A helical minibinder against a ribosome silencing factor

The starting design was a 65-residue minibinder that laid its second and third helices against a ribosome silencing factor from an unclassified Marinicella.

Target sequence: MQKIKQLTEETTKAVHHIILESLEDAKAQEITVLDVSHLTSITDHMIICNGTSARHMHSMAKKVIDAIRESGFHIMTTEGFGSSDWLIVDCGDAVVHIMSKDSRGFYHLEGLWDIKLAAE

Starting binder sequence: QEEIEEAEEEFEEVMKEFDKFPGAEPLKFLFRKFRKKIKNGSDKEKKLFFKLIRQAKRMIKKAKQ

The two are predicted to dock like this:
Amino acid sequence: MQKIKQLTEETTKAVHHIILESLEDAKAQEITVLDVSHLTSITDHMIICNGTSARHMHSMAKKVIDAIRESGFHIMTTEGFGSSDWLIVDCGDAVVHIMSKDSRGFYHLEGLWDIKLAAE
Amino acid sequence: QEEIEEAEEEFEEVMKEFDKFPGAEPLKFLFRKFRKKIKNGSDKEKKLFFKLIRQAKRMIKKAKQ
Repeated sequence: MQKIKQLTEETTKAVHHIILESLEDAKAQEITVLDVSHLTSITDHMIICNGTSARHMHSMAKKVIDAIRESGFHIMTTEGFGSSDWLIVDCGDAVVHIMSKDSRGFYHLEGLWDIKLAAE
Repeated sequence: QEEIEEAEEEFEEVMKEFDKFPGAEPLKFLFRKFRKKIKNGSDKEKKLFFKLIRQAKRMIKKAKQ
């Protein structure tokens, strides 16, 4: 019986691919994917993107959350939803950062991963 | 050793300042995840934590302007 094997294959899709698809569907801007598994053990990928308004950013987060849940993965936590500048959806193996253009420039988050330690 | 102790003291100070900013929940989240790694982390993870502390202090300084 192959039913168990088929379910296993269907559930092995990497969560960061699911996130990328949902962000593209939500019209996310300037999507950057950072593989940080070599730098830290807190996650494998950090996905950083822009929304154009608070409404757009919340819609992007909702699409990501819905897509992750529909694929059988859990959302570990969400942060920043009391603000419209920076939202986090933590999926364990990937952490999604949905930011305004101004907050992304101010926090310089991807610059942390692009330091000489990461560039080796 | 003294640098690690100073960074942990600055971490606690930074976390207290973040409680004053409703938009800082994502930073608190990141700092908590990285703080767990400082004691047993690689040299790269420790340097990353120190960099996060410096960035947080810059952000707090700008927010007070």

On helix 2, Pro26, Leu27, Phe29 and Leu30 covered target strands bearing Trp86, Ile88 and His97, while Lys33 formed a salt bridge with the target's Asp90. Helix 3 ran from the target's Thr40 loop past its Trp113 and Leu112 to its Phe106 and Tyr107. All structures and binding outcomes here were computed, with no affinity measurements behind them. Each variant was made from the current lead, initially the starting design, and compared with it.

The first variant changed Leu48 to Ile and Met59 to Ala. Leu48 had rested on the target's Trp113, and Met59 on its Phe106 and Tyr107. This variant was predicted to bind better and became the current lead. Both new residues kept those partners. Binder Lys44 reached the target's Leu39, and Lys51 and Arg58 gained hydrogen bonds to the target backbone, although Gln55 left the target's Leu112. Helix 3 may have settled differently, but neither mutation could be credited separately.

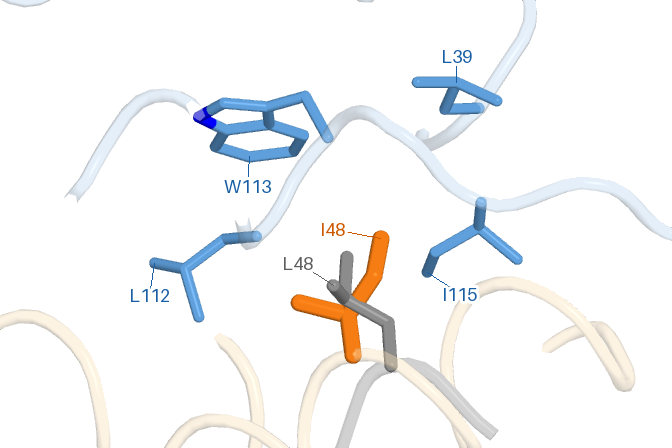
Leu48 to Ile beside the target's Leu39, Leu112, Trp113 and Ile115, with the old side chain gray, the new one orange and target residues blue. Here and below, any dashes link polar atoms that lie close in one sampled model; some don't hold up in repeat predictions, and the text doesn't count them.

Phe21 to Tyr was paired with Pro26 to Val. Phe21, in a loop, had grazed the target's Tyr107, while Pro26 nestled against its Gly80, Trp86 and Ile88. The binder was now expected to bind far less readily, and the pair was dropped. No reliable placement on the target emerged. Proline's compact ring may have both fitted this surface and shaped the start of helix 2, though the added hydroxyl at position 21 could also have been responsible.

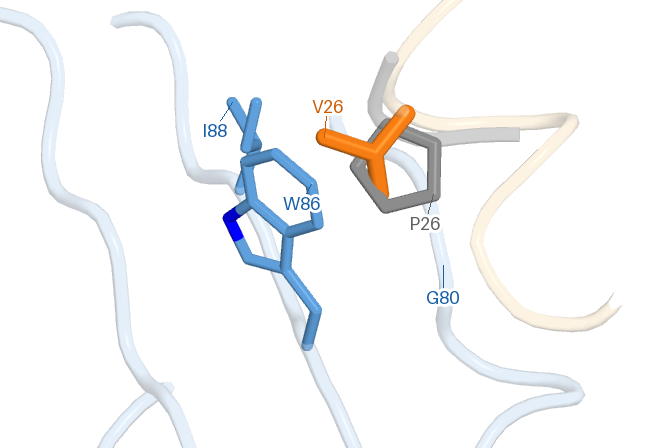
Pro26 to Val near the target's Gly80, Trp86 and Ile88.

Ser42 to Glu altered a binder loop residue lying at the edge of the target's Leu39. Predicted binding held steady, and the lead was unchanged. The glutamate formed a hydrogen bond with the target's Ser41, and binder Gln55 met the target's Tyr107. An exposed hydrogen bond often adds little, since water already satisfies both partners.

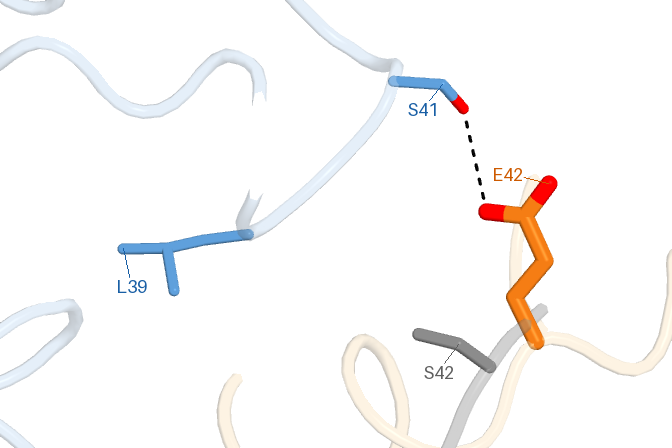
Ser42 to Glu near the target's Leu39 and Ser41.

Gly23 to Phe came with Leu52 to Trp. Gly23 had skirted the target's Ser83, Trp86 and Tyr107, and Leu52 lay against its Leu112. With these in place, the target was predicted to be engaged far worse than by the lead, which was retained. The complex could not be modelled with confidence. Either large ring might have crowded the interface or disturbed the binder's fold.

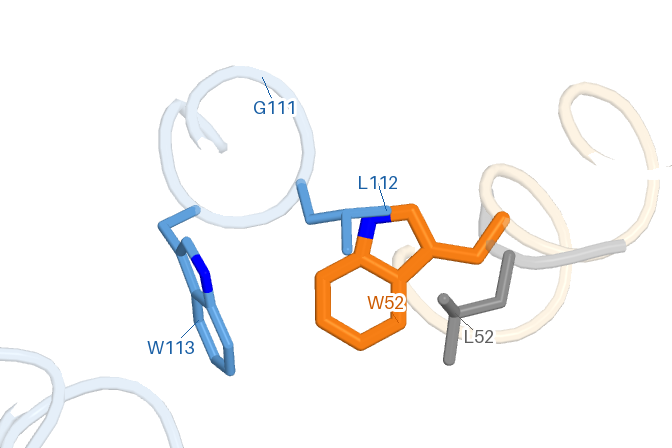
Leu52 to Trp, with the variant laid onto the earlier design's pose, near the target's Gly111, Leu112 and Trp113.

Glu25 to Gly was combined with Gln55 to Ile. Glu25 had sat close to the like charge of the target's Glu79, and Gln55 only brushed its Phe106 and Tyr107. The variant probably bound better, according to the prediction, and became the lead. Ile55 fitted against the target's Tyr107 and Leu112, and binder Ile48 reached Leu112 as Leu52 lost it. A branched hydrocarbon plausibly suited this nonpolar patch better than an amide, and glycine removed a possible repulsion, but their contributions were not separated.

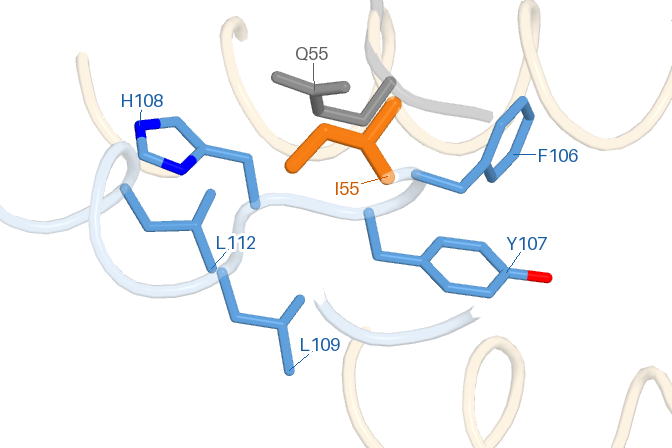
Gln55 to Ile among the target's Phe106, Tyr107, His108, Leu109 and Leu112.

Ser42 to Glu was tested on this lead, where the serine still grazed the target's Leu39. The modelled binder now bound less readily, so serine stayed. Glu42 found no lasting partner. Binder Lys37 gained contact with the target's Ser41, but Ile48, Lys51 and Arg58 each lost a contact along helix 3. The mutation's effect apparently depended on the surrounding sequence.

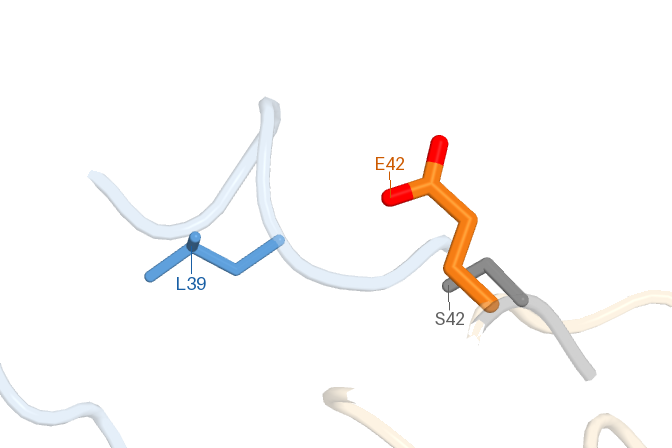
Ser42 to Glu near the target's Leu39.

Glu45 to Asp shortened a side chain that had leaned on the target's Thr40 and hydrogen-bonded to both Thr40 and the backbone of Ser41. Predicted binding worsened, and the mutation was set aside. Only the hydrogen bond to Thr40 survived. In this setting, the shorter acid seemed unable to reach the rest of the loop.

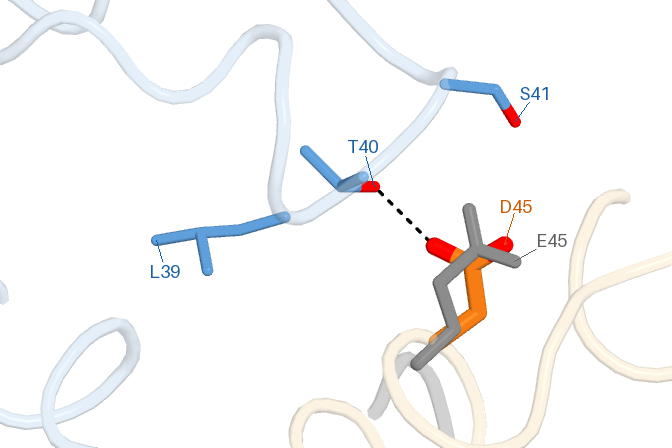
Glu45 to Asp beside the target's Leu39, Thr40 and Ser41.

Phe18 to Leu, Lys37 to Gly and Glu45 to Asp were then introduced together. Phe18, in helix 1, had no regular target contact, Lys37 touched the target's Ile42 and hydrogen-bonded to its Ser41, and Glu45 held its Thr40 loop. The target was now predicted to be engaged better than by the lead, and all three were carried forward. Asp45 hydrogen-bonded to Thr40 and to both the side chain and backbone of Ser41. Binder Lys44 gained a bond to the backbone of the target's His38, while some contacts farther along helix 3 lapsed. Because aspartate alone had fared worse, its companions evidently mattered. Removing the lysine may have opened access to Ser41, although an effect of Leu18 could not be excluded.

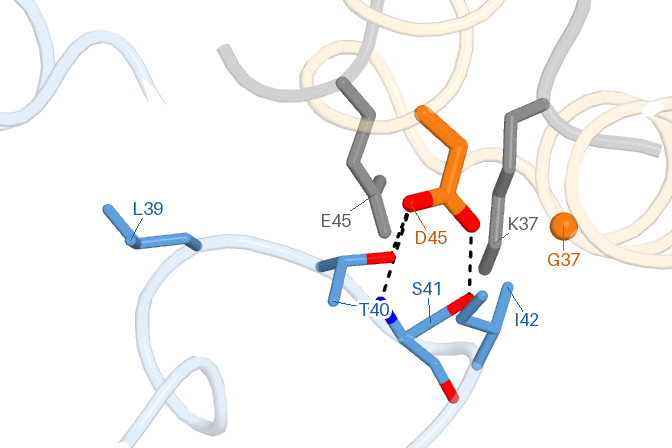
Glu45 to Asp and Lys37 to Gly beside the target's Leu39, Thr40, Ser41 and Ile42.

Phe29 to Leu accompanied Ile48 to Glu. Phe29 had spread across the target's Thr77, Glu79, Ile88, Asp90 and Val95, and Ile48 lay on its Leu112 and Trp113. The variant was predicted to bind worse and was discarded. Leu29 no longer reached Asp90 or Val95. Glu48 kept its neighbors and hydrogen-bonded to Trp113, but placed a charge on a nonpolar surface. Reduced coverage, the cost of stripping water from that charge, or both could explain the result.

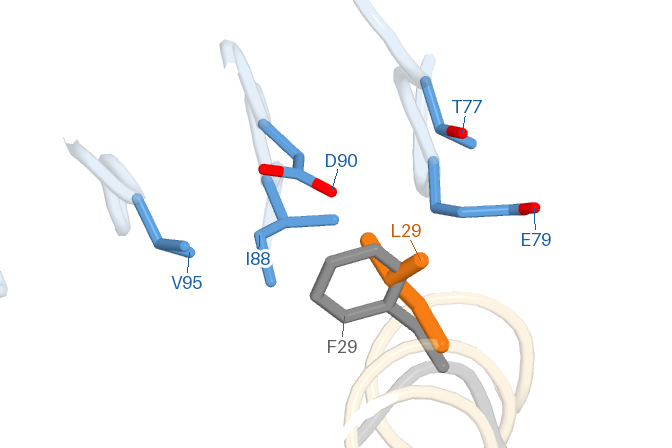
Phe29 to Leu over the target's Thr77, Glu79, Ile88, Asp90 and Val95.

Phe31 to Leu changed a helix 2 residue with no sustained target contact. The binder was now expected to bind more readily, and this variant became the lead. Leu31 also stayed clear of the target, while binder Pro26 gained the target's Glu79 and Phe29 lost its Val95. These small shifts did not explain the gain, which may have arisen from packing within the binder.

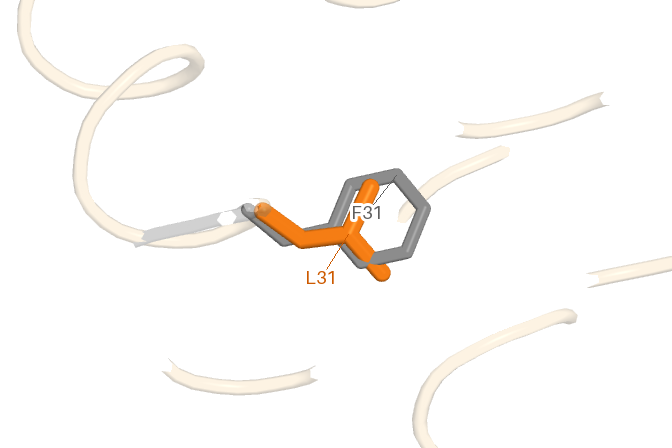
Phe31 to Leu, with no target residue close enough to be drawn.

Lys51 to Met was paired with Ile55 to Val. Lys51 had lain along the target's Leu112 and hydrogen-bonded to its backbone, and Ile55 bridged the target's Tyr107 and Leu112. The computed verdict on binding was worse, and the lead stood. Methionine kept the nonpolar contact but could not donate the hydrogen bond, and the shorter valine reached only Tyr107. A salt bridge between binder Lys47 and the target's Asp114 also disappeared. Any of these losses might have contributed.

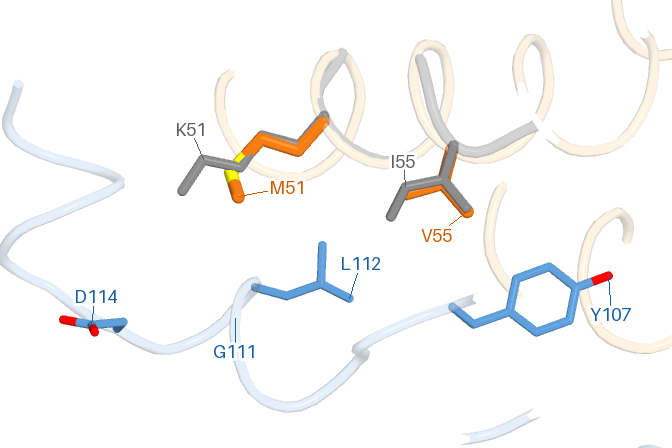
Lys51 to Met and Ile55 to Val near the target's Tyr107, Gly111, Leu112 and Asp114.

Asp19 to Lys reversed a charge on helix 1 that had no target partner. With lysine in place, the modelled target was engaged about as well as by the lead, which was kept. Lys19 found no partner either, suggesting that charge mattered little here.

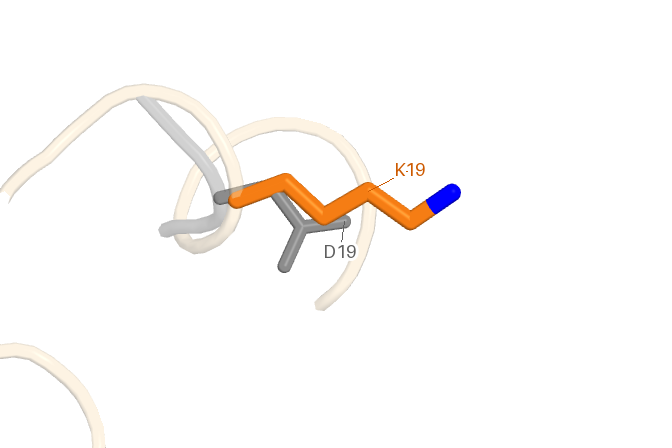
Asp19 to Lys, with no target residue close enough to be drawn.

Phe21 to Ile came with Ala24 to Gln, at positions where neither old residue made regular contact with the target. The variant was predicted to bind about equally and was not adopted. Ile21 stayed out of contact, while Gln24 hydrogen-bonded to the target's Tyr107. That peripheral bond may simply have replaced one to water.

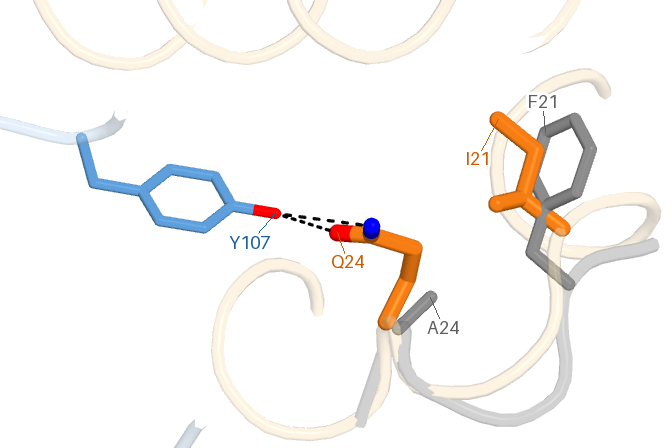
Ala24 to Gln and Phe21 to Ile near the target's Tyr107.

Another variant changed Phe29 to Ala, Ile55 to Leu and Ala59 to Leu. Phe29 had covered the target's strands around Ile88, Ile55 lay on its Tyr107 and Leu112, and Ala59 met its Phe106. The binder was now expected to bind less readily, and the mutations were rejected. Ala29 retained only Ile88, Leu55 merely skimmed Tyr107, and Leu59 still met Phe106. Lost coverage at positions 29 and 55 was a likely cause, though neither was isolated.

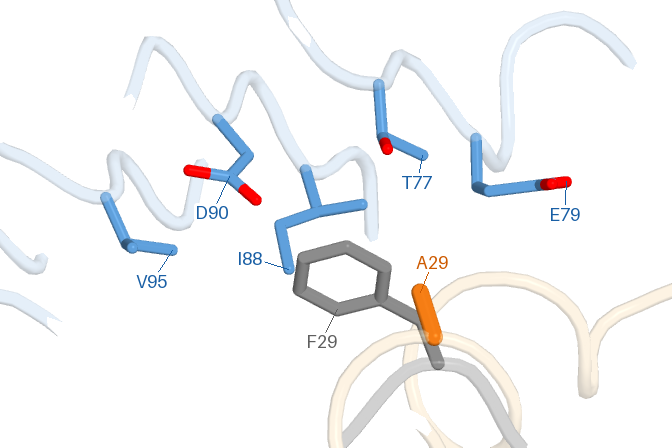
Phe29 to Ala over the target's Thr77, Glu79, Ile88, Asp90 and Val95.

Ser42 to Glu was combined with Lys46 to Leu. The serine had lightly touched the target's Ser41, and the lysine had no target partner. Predicted binding was steady, so the lead remained. Glu42 rested against Ser41 and Leu46 stayed out of contact. Binder Lys44 traded its bond to the target's His38 for contact with Thr40, while Lys47 and Leu52 lost their partners. In none of its settings had Glu42 brought a predicted gain.

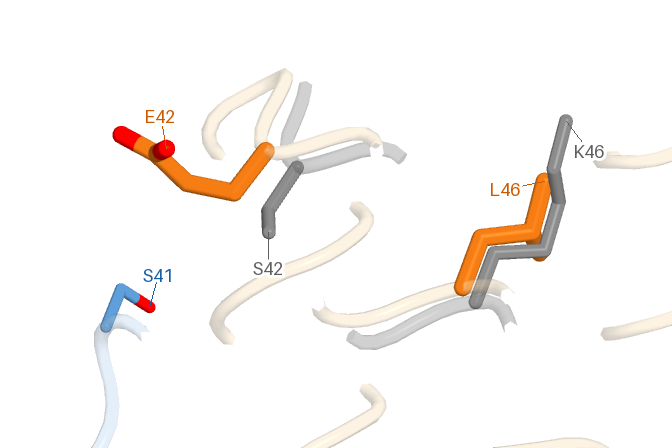
Ser42 to Glu and Lys46 to Leu near the target's Ser41.

Leu27 to Tyr, Phe34 to Thr and Leu52 to Phe were made together. Leu27 had contacted the target's Trp86 and Tyr107, Phe34 its Ile42 and Trp113, and Leu52 its Leu112. With these in place, predicted engagement was far worse than for the lead, and none was kept. Tyr27 added a hydrogen bond to Tyr107. Thr34 lost Trp113, while Phe52 spread onto Ile42 and Trp113, and binder Leu30 left the target's His97. The new ring apparently could not stand in for the old one, and threonine, a poor helix former, may have weakened helix 2.

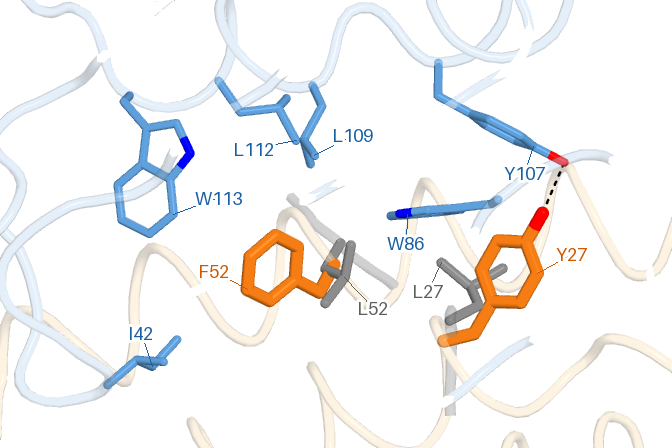
Leu27 to Tyr and Leu52 to Phe among the target's Ile42, Trp86, Tyr107, Leu109, Leu112 and Trp113.

Gly25 to Glu, Phe29 to Trp and Ala59 to Phe formed another variant. Gly25 had grazed the target's Glu79, Phe29 lay across the strands there, and Ala59 touched the target's Phe106. Binding was predicted to be about equal, leaving the lead in place. Trp29 exchanged the target's Thr77 for its Val95, Phe59 kept Phe106, and Glu25 again approached the like charge of Glu79. Either all three were tolerated or their effects cancelled.

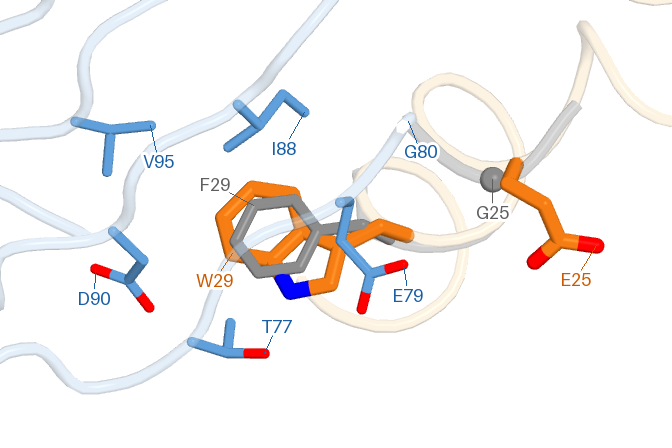
Phe29 to Trp and Gly25 to Glu near the target's Thr77, Glu79, Gly80, Ile88, Asp90 and Val95.

Arg32 to Tyr was joined by Lys44 to Arg and Ile48 to Met. Arg32 had formed a salt bridge with the target's Glu79, Lys44 engaged its His38 backbone and Leu39, and Ile48 sat on its Leu112 and Trp113. The modelled binder now bound far less readily and was discarded. Arg44 and Met48 preserved the old contacts, whereas Tyr32 made none. The missing salt bridge was the most visible suspect, although the more flexible methionine or bulkier arginine could have shared the blame.

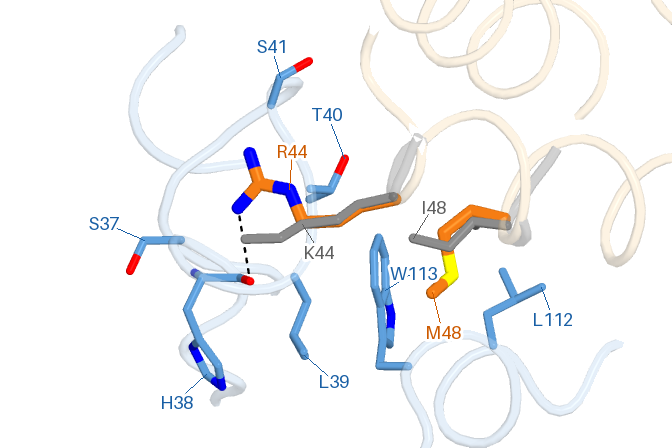
Ile48 to Met and Lys44 to Arg near the target's Ser37 to Ser41 stretch, Leu112 and Trp113.

Gly23 to Gln was paired with Asp45 to Leu. Gly23 had no lasting target contact in this lead, while Asp45 hydrogen-bonded to the target's Thr40 and Ser41. Predicted binding worsened, and the lead was retained. Gln23 stayed out of contact, and Leu45 only brushed the target's Leu39 and Thr40. Binder Lys44 lost its backbone bond and Lys47 its salt bridge. A hydrocarbon cannot satisfy the loop's hydroxyl and backbone groups, which probably loosened this end of helix 3, though losing the glycine may also have mattered.

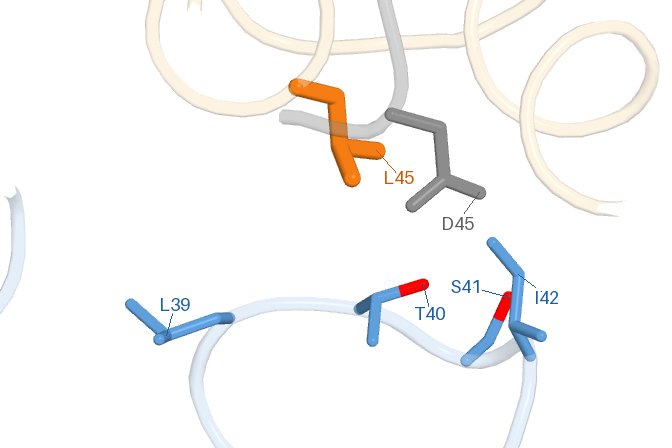
Asp45 to Leu beside the target's Leu39, Thr40, Ser41 and Ile42.

The best design overall carried Phe18 to Leu, Glu25 to Gly, Phe31 to Leu, Lys37 to Gly, Glu45 to Asp, Ile48 in place of Leu48, Gln55 to Ile and Met59 to Ala. It was predicted to bind far better than the starting design, with a confidently modelled interface.

Final binder sequence: QEEIEEAEEEFEEVMKELDKFPGAGPLKFLLRKFRKGIKNGSDKDKKIFFKLIRIAKRAIKKAKQ

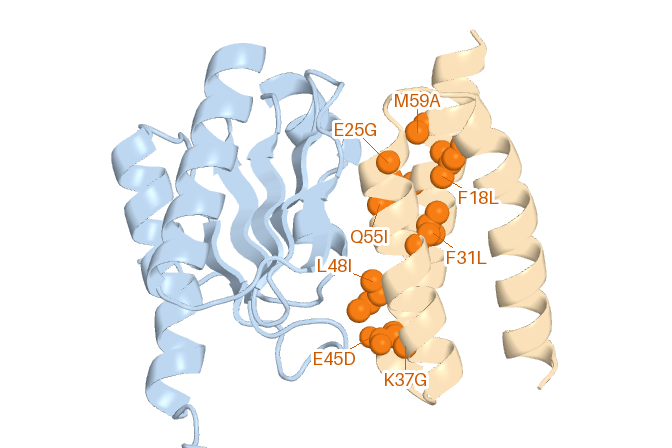
The whole final complex, with the target pale blue, the binder pale orange and side chains that differ from the start shown as orange spheres.

Although many mutations were seen only in combination, the predictions favored nonpolar coverage of two target surfaces, bordered by polar anchors. Over the strands around the target's Trp86 and Ile88, they favored binder Pro26, Leu27, Leu30 and a broad aromatic ring at position 29. Over the target's Tyr107, Leu112 and Trp113, they favored binder Phe34, Ile48, Leu52 and Ile55, with alanine sufficient at position 59 against the target's Phe106. At the borders, binder Arg32, Lys33 and Lys47 paired with the target's Glu79, Asp90 and Asp114, and Lys44 and Lys51 bonded to its backbone. The target's Thr40 and Ser41 called for an acid at binder position 45, with aspartate favored only alongside Gly37 and Leu18. Leucine at position 31 was preferred to phenylalanine despite making no contact.

The predictions disfavored variants that shrank position 29 or 34, replaced Pro26 or Ile55, put an aromatic ring at 52 or a charge at 48, or removed the polar anchors at 32, 45 or 51. Extra hydrogen bonds from positions 24 and 42 brought no predicted benefit.